The starting design was a 78-residue minibinder whose three helices lay against the helices and strands of its target, a DUF3461 domain-containing protein from Pseudomonadota. All structures and outcomes described here were predicted by a model, and none was measured.

Target: MSALQSLGVKSLGNIDHYTVRSERDFDVLKIYHRREKGDLFQKSEKFKFHRSIKPQKDFSSDDYRQVSEVSPMLVKVMDELDTITQKDFVERNAKETILSDLRHLEKVVANKVAEIEQQLEKL

Starting binder: SEEEKVIQRIINLFYKLLRALKKRKLSGRQVRIVYEAFSPLFARLLKIIRFLGDMRFHRELSNFIGEFEEFLEEKEAQ

Computed backbone of the complex, before any changes:
Amino acid sequence: MSALQSLGVKSLGNIDHYTVRSERDFDVLKIYHRREKGDLFQKSEKFKFHRSIKPQKDFSSDDYRQVSEVSPMLVKVMDELDTITQKDFVERNAKETILSDLRHLEKVVANKVAEIEQQLEKL
Amino acid sequence: SEEEKVIQRIINLFYKLLRALKKRKLSGRQVRIVYEAFSPLFARLLKIIRFLGDMRFHRELSNFIGEFEEFLEEKEAQ
Repeated sequence: MSALQSLGVKSLGNIDHYTVRSERDFDVLKIYHRREKGDLFQKSEKFKFHRSIKPQKDFSSDDYRQVSEVSPMLVKVMDELDTITQKDFVERNAKETILSDLRHLEKVVANKVAEIEQQLEKL
Repeated sequence: SEEEKVIQRIINLFYKLLRALKKRKLSGRQVRIVYEAFSPLFARLLKIIRFLGDMRFHRELSNFIGEFEEFLEEKEAQ
């Protein structure tokens, strides 16, 4: 049984991407599903993972301090999510194309931001 | 690295966009249209960042997306 199945994720075959945000005592994992035909919005599921508080000796003093660590379950879940969401990059000479892909993405993003900024100026 | 520099510039562009949206009196519908137009670009960048194994940038972009979604939810609630 996978860690994603243990969480109760509804559809493993429909995962598009995910985010992880840090909150005070939690990491919040949000899993986004590919948009289905007829859906207005992309569906997502949220999961919260408590961080483990561990004492750690401070190298600069004799005192201990409390350090917040990522949940081991979240680490396992992220590893599975990376496998699912990374398939199309594994089949190519990806390291040689990544910088080119990023530069292309930058151009697309810059153009789209400029379009929106121009539209905002007309308001 | 060069990859990291490009990623940072893209994230900076995303923040520039969000700041521009916040300066205007937009409806929740208008903000939603913009969010949905950029969502595929967020997804693409997240996948590239994870392929590179860069958890710090993944969290930074995740934080940005969360901020945008919070802004969108506030506008849609009005």

The binder's first helix ran along the target's C-terminal helical stretch, from Leu99 to Leu120. Its second helix shared that surface and reached across to target His17 and Phe89. Its third lay mainly against the target's strands, around Tyr18 to Ser22.

## Trial 1: His58Phe

Binder His58, in the third helix, touched target Tyr18 and Thr19 and hydrogen-bonded to the Tyr18 backbone. With phenylalanine in its place, the design came out ahead in the prediction, and the mutation was carried forward. The new ring gave up the hydrogen bond but kept both neighbours and reached target Val20 and Met78. Covering these nonpolar side chains probably outweighed the lost bond.

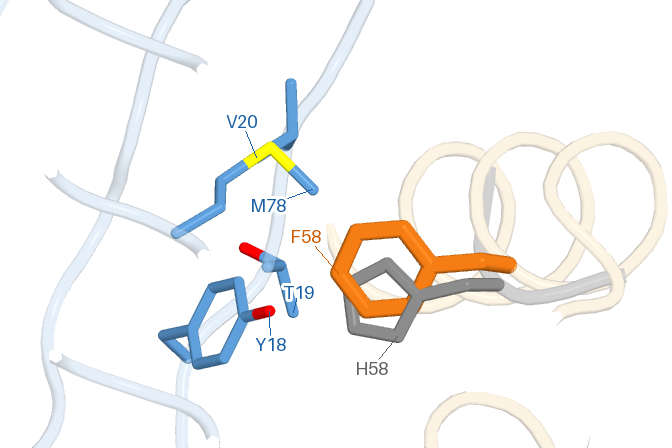
His58Phe beside target Tyr18, Thr19, Val20 and Met78, with the old side chain gray, the new one orange and target residues blue. Each close-up shows one of several predicted models, with close polar atoms joined by dashes; the text follows the consensus of the predictions, so the two can differ.

## Trial 2: Glu36Tyr and Ala43Asn

In the binder's second helix, Glu36 formed a salt bridge with target Arg35, and Ala43 touched target His17. Mutating both left predicted affinity about the same, and neither change was kept. Tyr36 lay against target Arg35, Phe41 and Gln42, while Asn43 hydrogen-bonded to target Asp16 and His17. These gains may only have offset the salt bridge and nearby hydrogen bonds that disappeared.

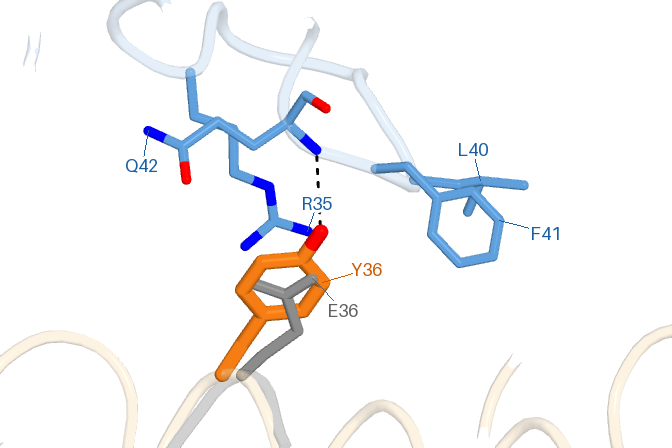
Glu36Tyr with target Arg35, Leu40, Phe41 and Gln42.

## Trial 3: Phe58Leu and Glu67Phe

Binder Phe58 covered target Tyr18, Thr19, Val20 and Met78, while Glu67, farther along the third helix, grazed target Arg21. The variant came out behind the best design so far in the prediction. Phe67 rested against target Arg21, but Leu58 retained only target Val20. Leucine's shorter reach is a plausible cause, although the mutations were not tested separately.

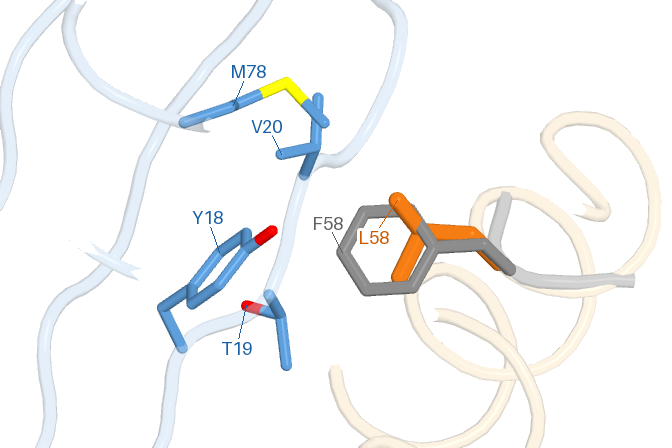
Phe58Leu with target Tyr18, Thr19, Val20 and Met78.

## Trial 4: Phe38Glu and Ser39Leu

In the binder's second helix, Phe38 sat against target Lys112, Val113 and Ile116, and Ser39 hydrogen-bonded to target Gln42. The modelled interface deteriorated when both were replaced. Glu38 hardly reached the target, and Leu39 touched Gln42 without the hydrogen bond. Exchanging a ring for a charge beside nonpolar residues was probably costly, and the lost bond may have contributed.

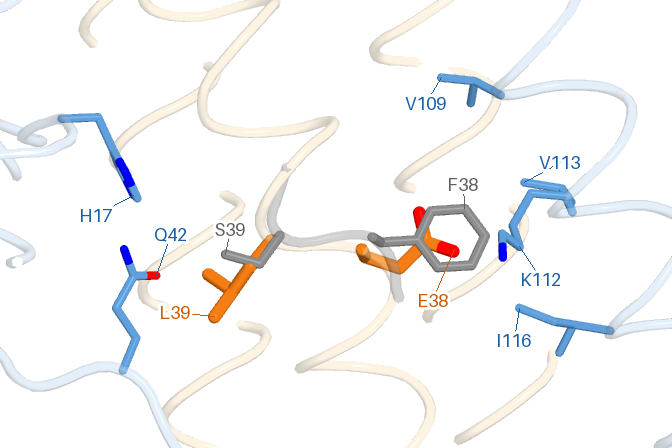
Phe38Glu and Ser39Leu with target Gln42, Lys112, Val113 and Ile116.

## Trial 5: Arg44Glu and Phe58His

Binder Arg44, in the second helix, paired with target Asp101 and touched target Leu105; Phe58 occupied the patch around target Val20 and Met78. The prediction barely moved, and the pair was set aside. Glu44 kept only the Leu105 contact, and His58 resumed its starting contacts. Since histidine alone had trailed phenylalanine, Glu44 may have compensated, but the contacts do not show how.

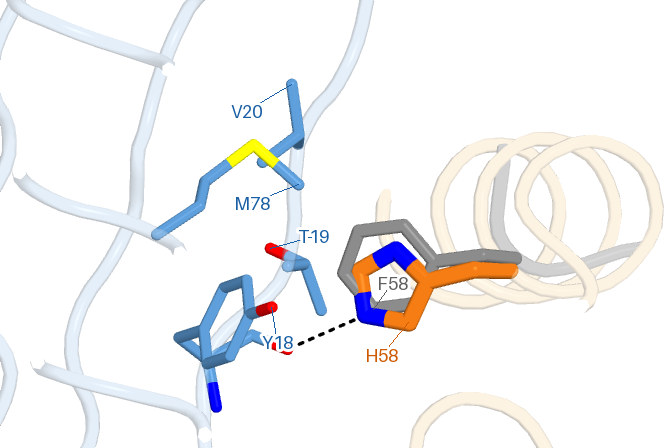
Phe58His with target Tyr18, Thr19, Val20 and Met78.

## Trial 6: Leu17Ala and Leu46Tyr

Leu17 in the binder's first helix touched target Val113 and Ile116, and Leu46 in its second touched target His17 and Thr19. Predicted affinity was essentially unchanged, so both leucines stayed. Ala17 lost target Ile116, whereas Tyr46 shifted toward target Val20 and hydrogen-bonded to its backbone. A loss at one site may have balanced a gain at the other.

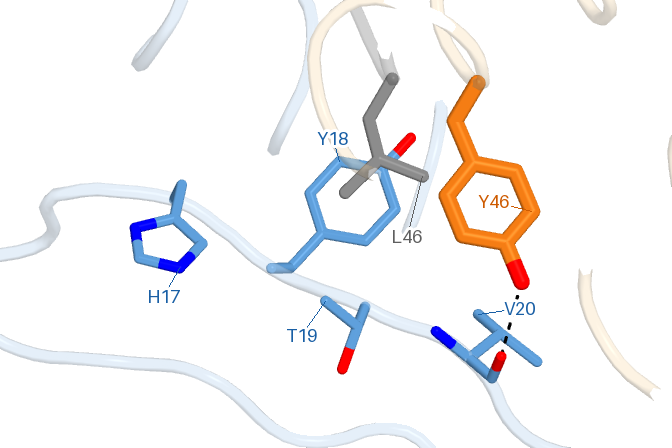
Leu46Tyr with target His17, Tyr18, Thr19 and Val20.

## Trial 7: Glu67Asp and Glu70Asp

Both of these third-helix glutamates faced target Arg21, Glu67 brushing it and Glu70 forming a salt bridge. Shortening them to aspartate improved the modelled interface, and this became the best design so far. Both aspartates paired with Arg21, and binder Asn63 gained a hydrogen bond to the backbone of target Ser22. The shorter side chains probably positioned the same charges better around the arginine.

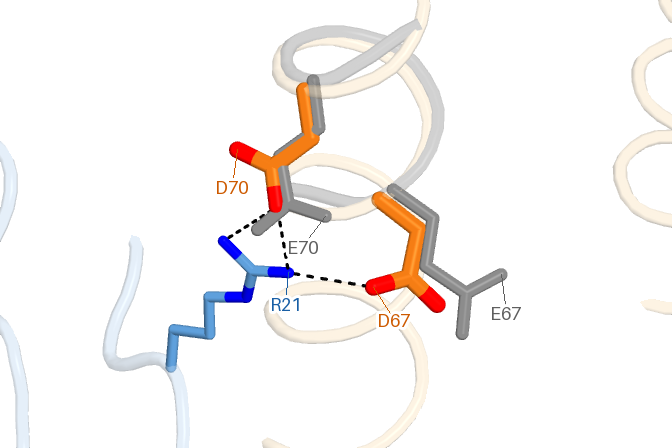
Glu67Asp and Glu70Asp with target Arg21.

## Trial 8: Glu2Leu and Ser62Leu

Near the binder's N-terminus, Glu2 touched target Leu99 and paired with target Arg103. In the third helix, Ser62 sat against target Thr19 and Val20, hydrogen-bonding to the latter's backbone. With leucine at both positions, predicted affinity was far lower. Leu2 lost the salt bridge, and Leu62 lost the Val20 bond while shifting toward target Arg21 and Ser22. Extra bulk against the strand may have disturbed the fit, though either mutation could be responsible.

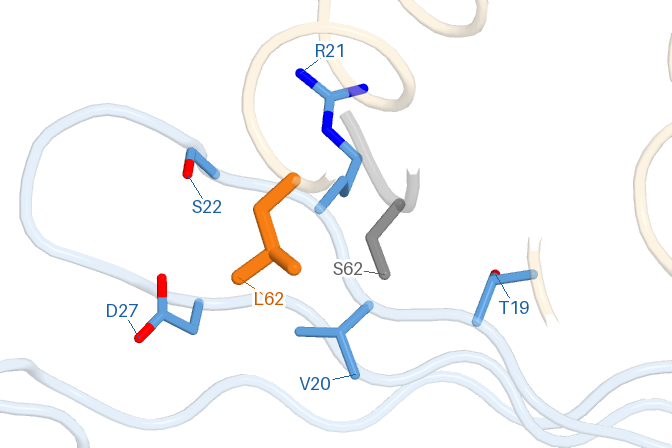
Ser62Leu with target Thr19, Val20, Arg21 and Ser22.

## Trial 9: Asp70Arg

Binder Asp70 formed a salt bridge with target Arg21. Reversing its charge put the design behind in the prediction. Arg70 found no lasting partner on the target, and distant salt bridges from binder Glu2 and Glu36 also vanished. This single mutation suggests that position 70 benefits from an acid, which attracts Arg21 where another arginine would repel it.

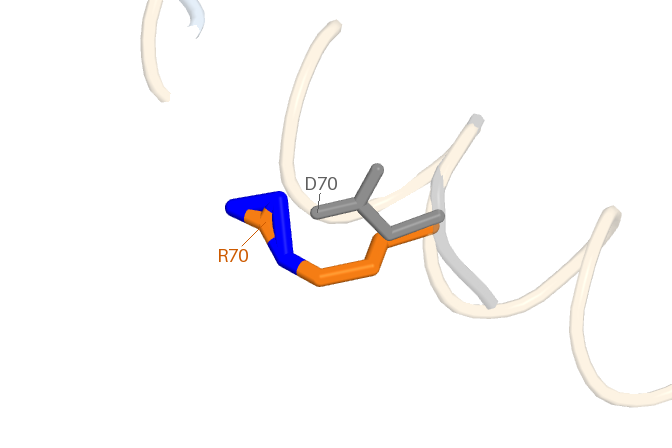
Asp70Arg, with the earlier binder overlaid on the new pose and no target residue drawn.

## Trial 10: Leu13Glu and Ala43Val

Leu13 in the binder's first helix touched target Val109 and Ala110, and Ala43 in its second touched target His17. Predicted affinity was higher after the change, and both mutations were carried forward. Each new residue kept its predecessor's partners, while binder Lys47 lost its bonds to target Asp16. Valine may fill the space beside His17 better, but the contacts do not explain the gain.

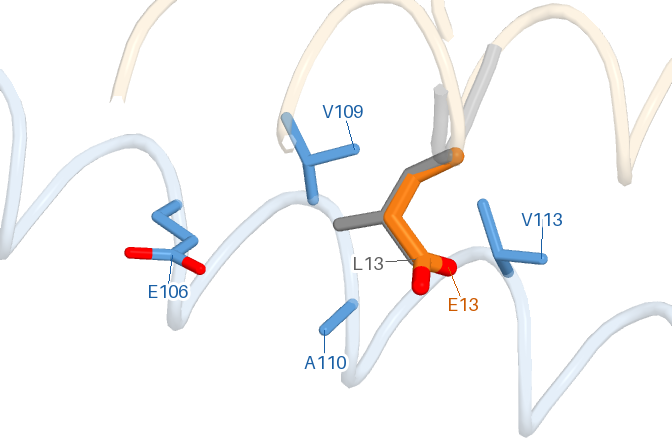
Leu13Glu with target Glu106, Val109, Ala110 and Val113.

## Trial 11: Phe38Asn and Arg59Lys

Binder Phe38 covered target Lys112, Val113 and Ile116. Arg59, in the third helix, hydrogen-bonded to target Ser22 and paired with target Asp27, close to the like charge of target Arg51. The modelled interface deteriorated sharply. Asn38 touched only Lys112, and Lys59 lost the salt bridge while remaining near Arg51. Binder Leu41 also lost target Leu105 and Lys112, so poorer packing and poorer charge pairing may both have mattered.

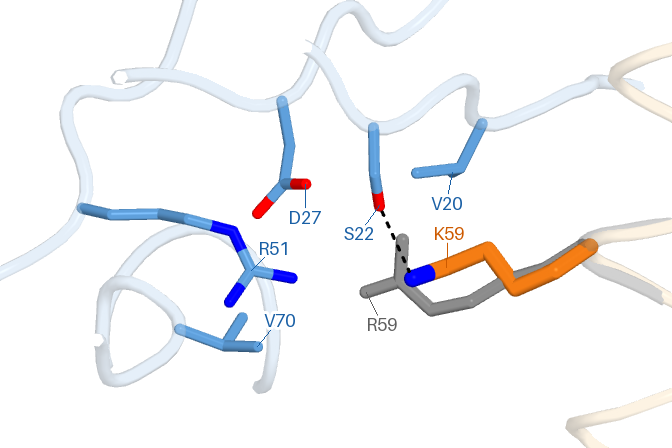
Arg59Lys with target Ser22, Asp27 and Arg51.

## Trial 12: Phe38Met and Leu41Asp

Binder Phe38 lay over target Lys112, Val113 and Ile116, and Leu41, a turn away, touched target Leu105, Val108, Val109 and Lys112. The variant came out level in the prediction and was not adopted. Met38 still reached Lys112 and Ile116, while Asp41 kept most of leucine's neighbours and formed a salt bridge with Lys112. Methionine's nonpolar length and the new charge pair may have made up for lost packing.

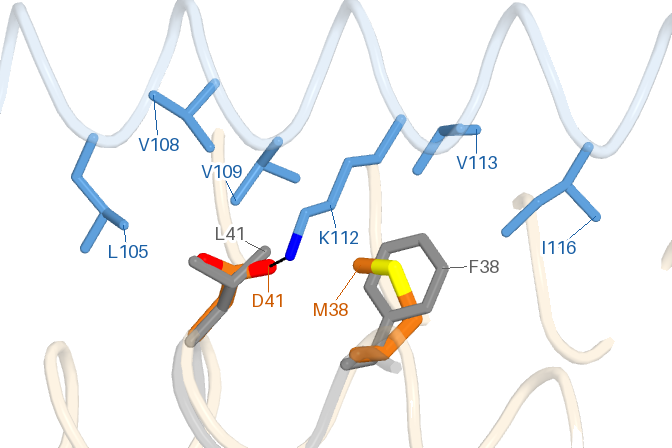
Phe38Met and Leu41Asp with target Leu105, Val109, Lys112 and Ile116.

## Trial 13: Ala20Tyr and Phe57Leu

Ala20 in the binder's first helix skimmed target Glu117 and Leu120; Phe57 in its third had no consistent target contact. Predicted affinity held steady, and neither mutation was retained. Tyr20 rested on both target residues and hydrogen-bonded to target Glu121, while Leu57 stayed off the interface. Binder Lys16 and Leu17 lost contacts nearby, perhaps cancelling what tyrosine added.

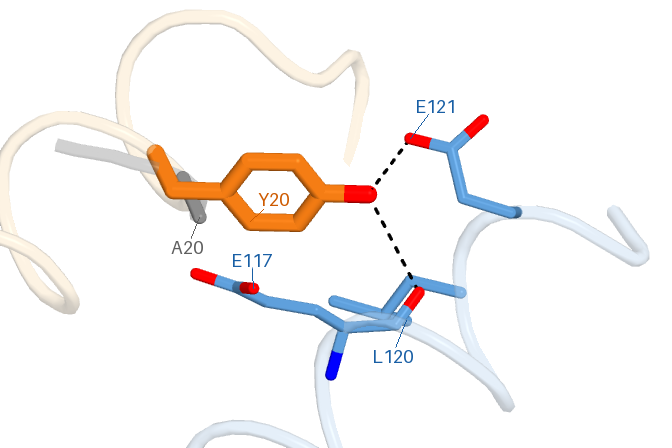
Ala20Tyr with target Glu117, Leu120 and Glu121.

## Trial 14: Leu17Met and Arg59Tyr

Binder Leu17 touched target Val113 and Ile116, and Arg59 bonded to target Ser22 and Asp27. The modelled interface neither improved nor deteriorated appreciably, leaving the best design so far in place. Met17 lost Ile116, while Tyr59 lay along target Val20 to Ser22 and hydrogen-bonded to target Asp27 and Arg51. A neutral, polar ring may have replaced the salt bridge's contribution while avoiding repulsion from Arg51.

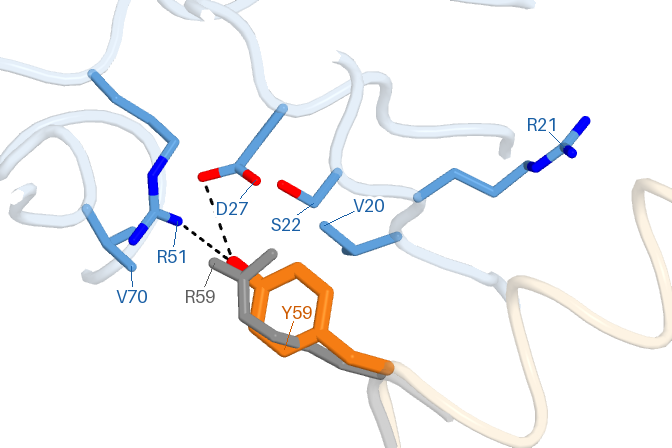
Arg59Tyr with target Val20, Arg21, Ser22, Asp27 and Arg51.

## Trial 15: Val43Tyr and Asn63Gly

Binder Val43 touched target His17, and Asn63, in the third helix, hydrogen-bonded to the backbone of target Ser22. This pair fell far behind in the prediction. Tyr43 kept His17 and added a hydrogen bond to target Gln42, whereas Gly63 lost its bond and only grazed target Arg21. Glycine may also have loosened the helix, though a penalty from tyrosine's bulk cannot be excluded.

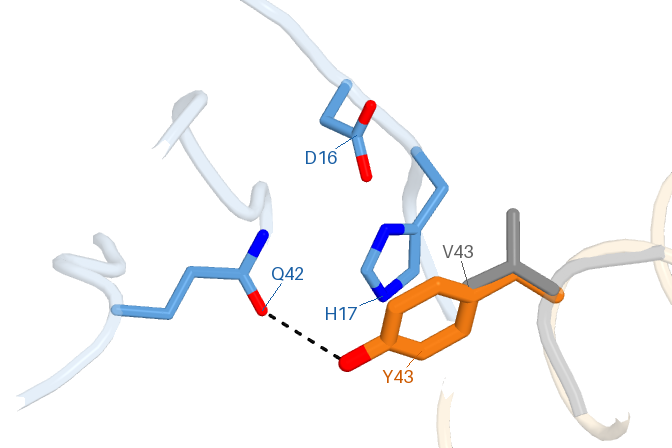
Val43Tyr with target Asp16, His17 and Gln42.

## Trial 16: Phe38Ile and Met55Ser

Binder Phe38 spanned target Lys112, Val113 and Ile116, and Met55, early in the third helix, met target Met78. Replacing them gave much lower predicted affinity. Ile38 reached only Lys112, and Ser55 made no stable contact. Isoleucine is nonpolar but branches near the backbone, and probably lacked the reach of phenylalanine or methionine. Its effect could not be separated from that of Ser55.

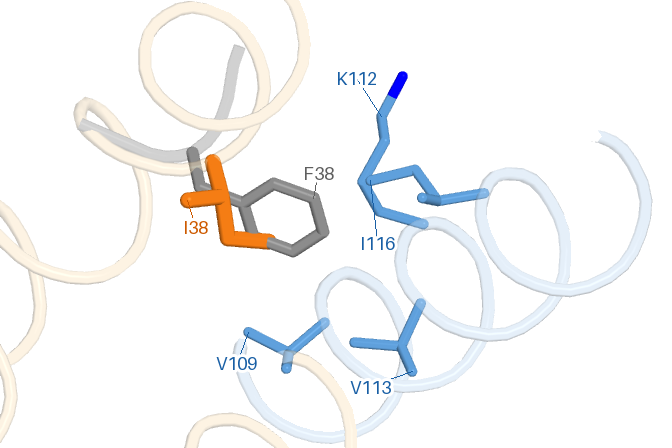
Phe38Ile with target Val109, Lys112, Val113 and Ile116.

## Trial 17: Leu26Ala and Phe58Thr

Leu26, in the loop after the binder's first helix, touched target Leu120, while Phe58 covered target Tyr18, Thr19, Val20 and Met78. A large deterioration of the modelled interface followed. Ala26 scarcely reached Leu120, and Thr58 made only glancing contact with Val20 and Met78. The smaller side chains probably left nonpolar surface uncovered at both sites.

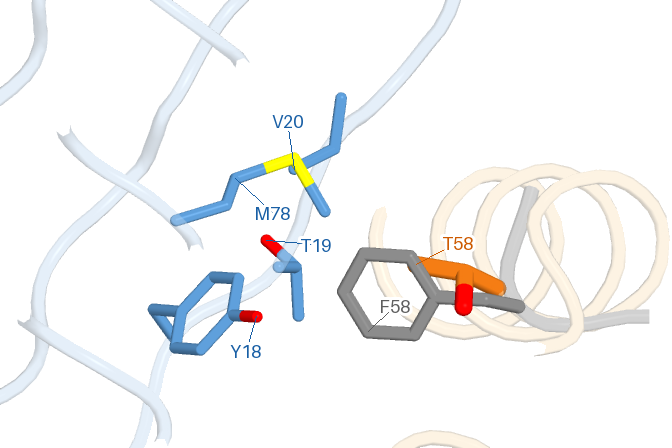
Phe58Thr with target Tyr18, Thr19, Val20 and Met78.

## Trial 18: Phe51Val and Met55Val

Late in the binder's second helix, Phe51 nestled among target Phe89, Val90, Lys95 and Ile98, while nearby Met55 touched target Met78. The double valine variant came out far behind in the prediction. Val51 kept only Lys95, and Val55 had no persistent partner. Valine was probably too short at these positions, though the share due to each mutation is unknown.

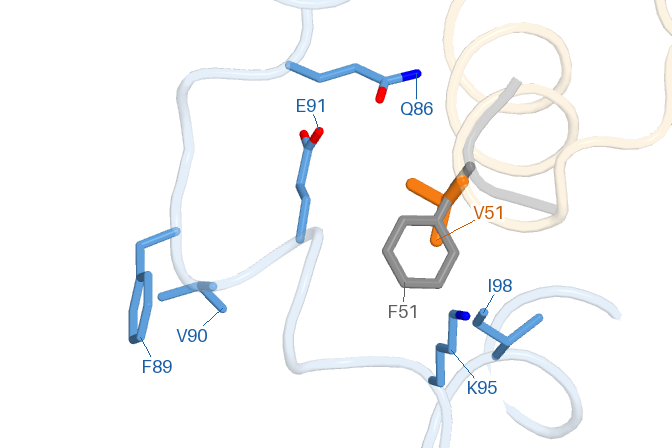
Phe51Val with target Phe89, Val90, Lys95 and Ile98.

## The resulting design

The best design overall came from trial 10 and carried Leu13Glu, Ala43Val, His58Phe, Glu67Asp and Glu70Asp. It came out far ahead of the start in the prediction, and its interface was modelled with confidence.

Final binder: SEEEKVIQRIINEFYKLLRALKKRKLSGRQVRIVYEAFSPLFVRLLKIIRFLGDMRFFRELSNFIGDFEDFLEEKEAQ

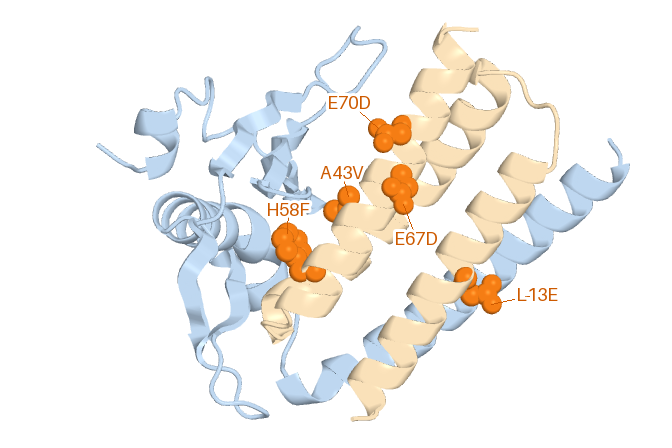
The final complex, with the target pale blue, the binder pale orange and side chains that differ from the start as orange spheres.

Against this target, the predictions favor large nonpolar side chains at binder positions 58, 38 and 51. The evidence is clearest for Phe58, over target Val20 and Met78, because it was tested alone. Paired mutations support Phe38 against target Val113 and Ile116, Phe51 against target Phe89 and Ile98, and Met55 against target Met78. Methionine at 38 was tolerated alongside Asp41.

Along the target's strands, the predictions favor matched polar groups: aspartates at binder positions 67 and 70 facing target Arg21, Ser62 and Asn63 bonding to the strand backbone, and a residue at 59 able to engage target Asp27. Binder Glu13 and Val43 were favored together, for unclear reasons.

The predictions argue against short side chains at the nonpolar anchors and a positive charge at 70. Less certainly, since each change had a partner, they also disfavor leucine at 62, glycine at 63, lysine at 59 and tyrosine at 43.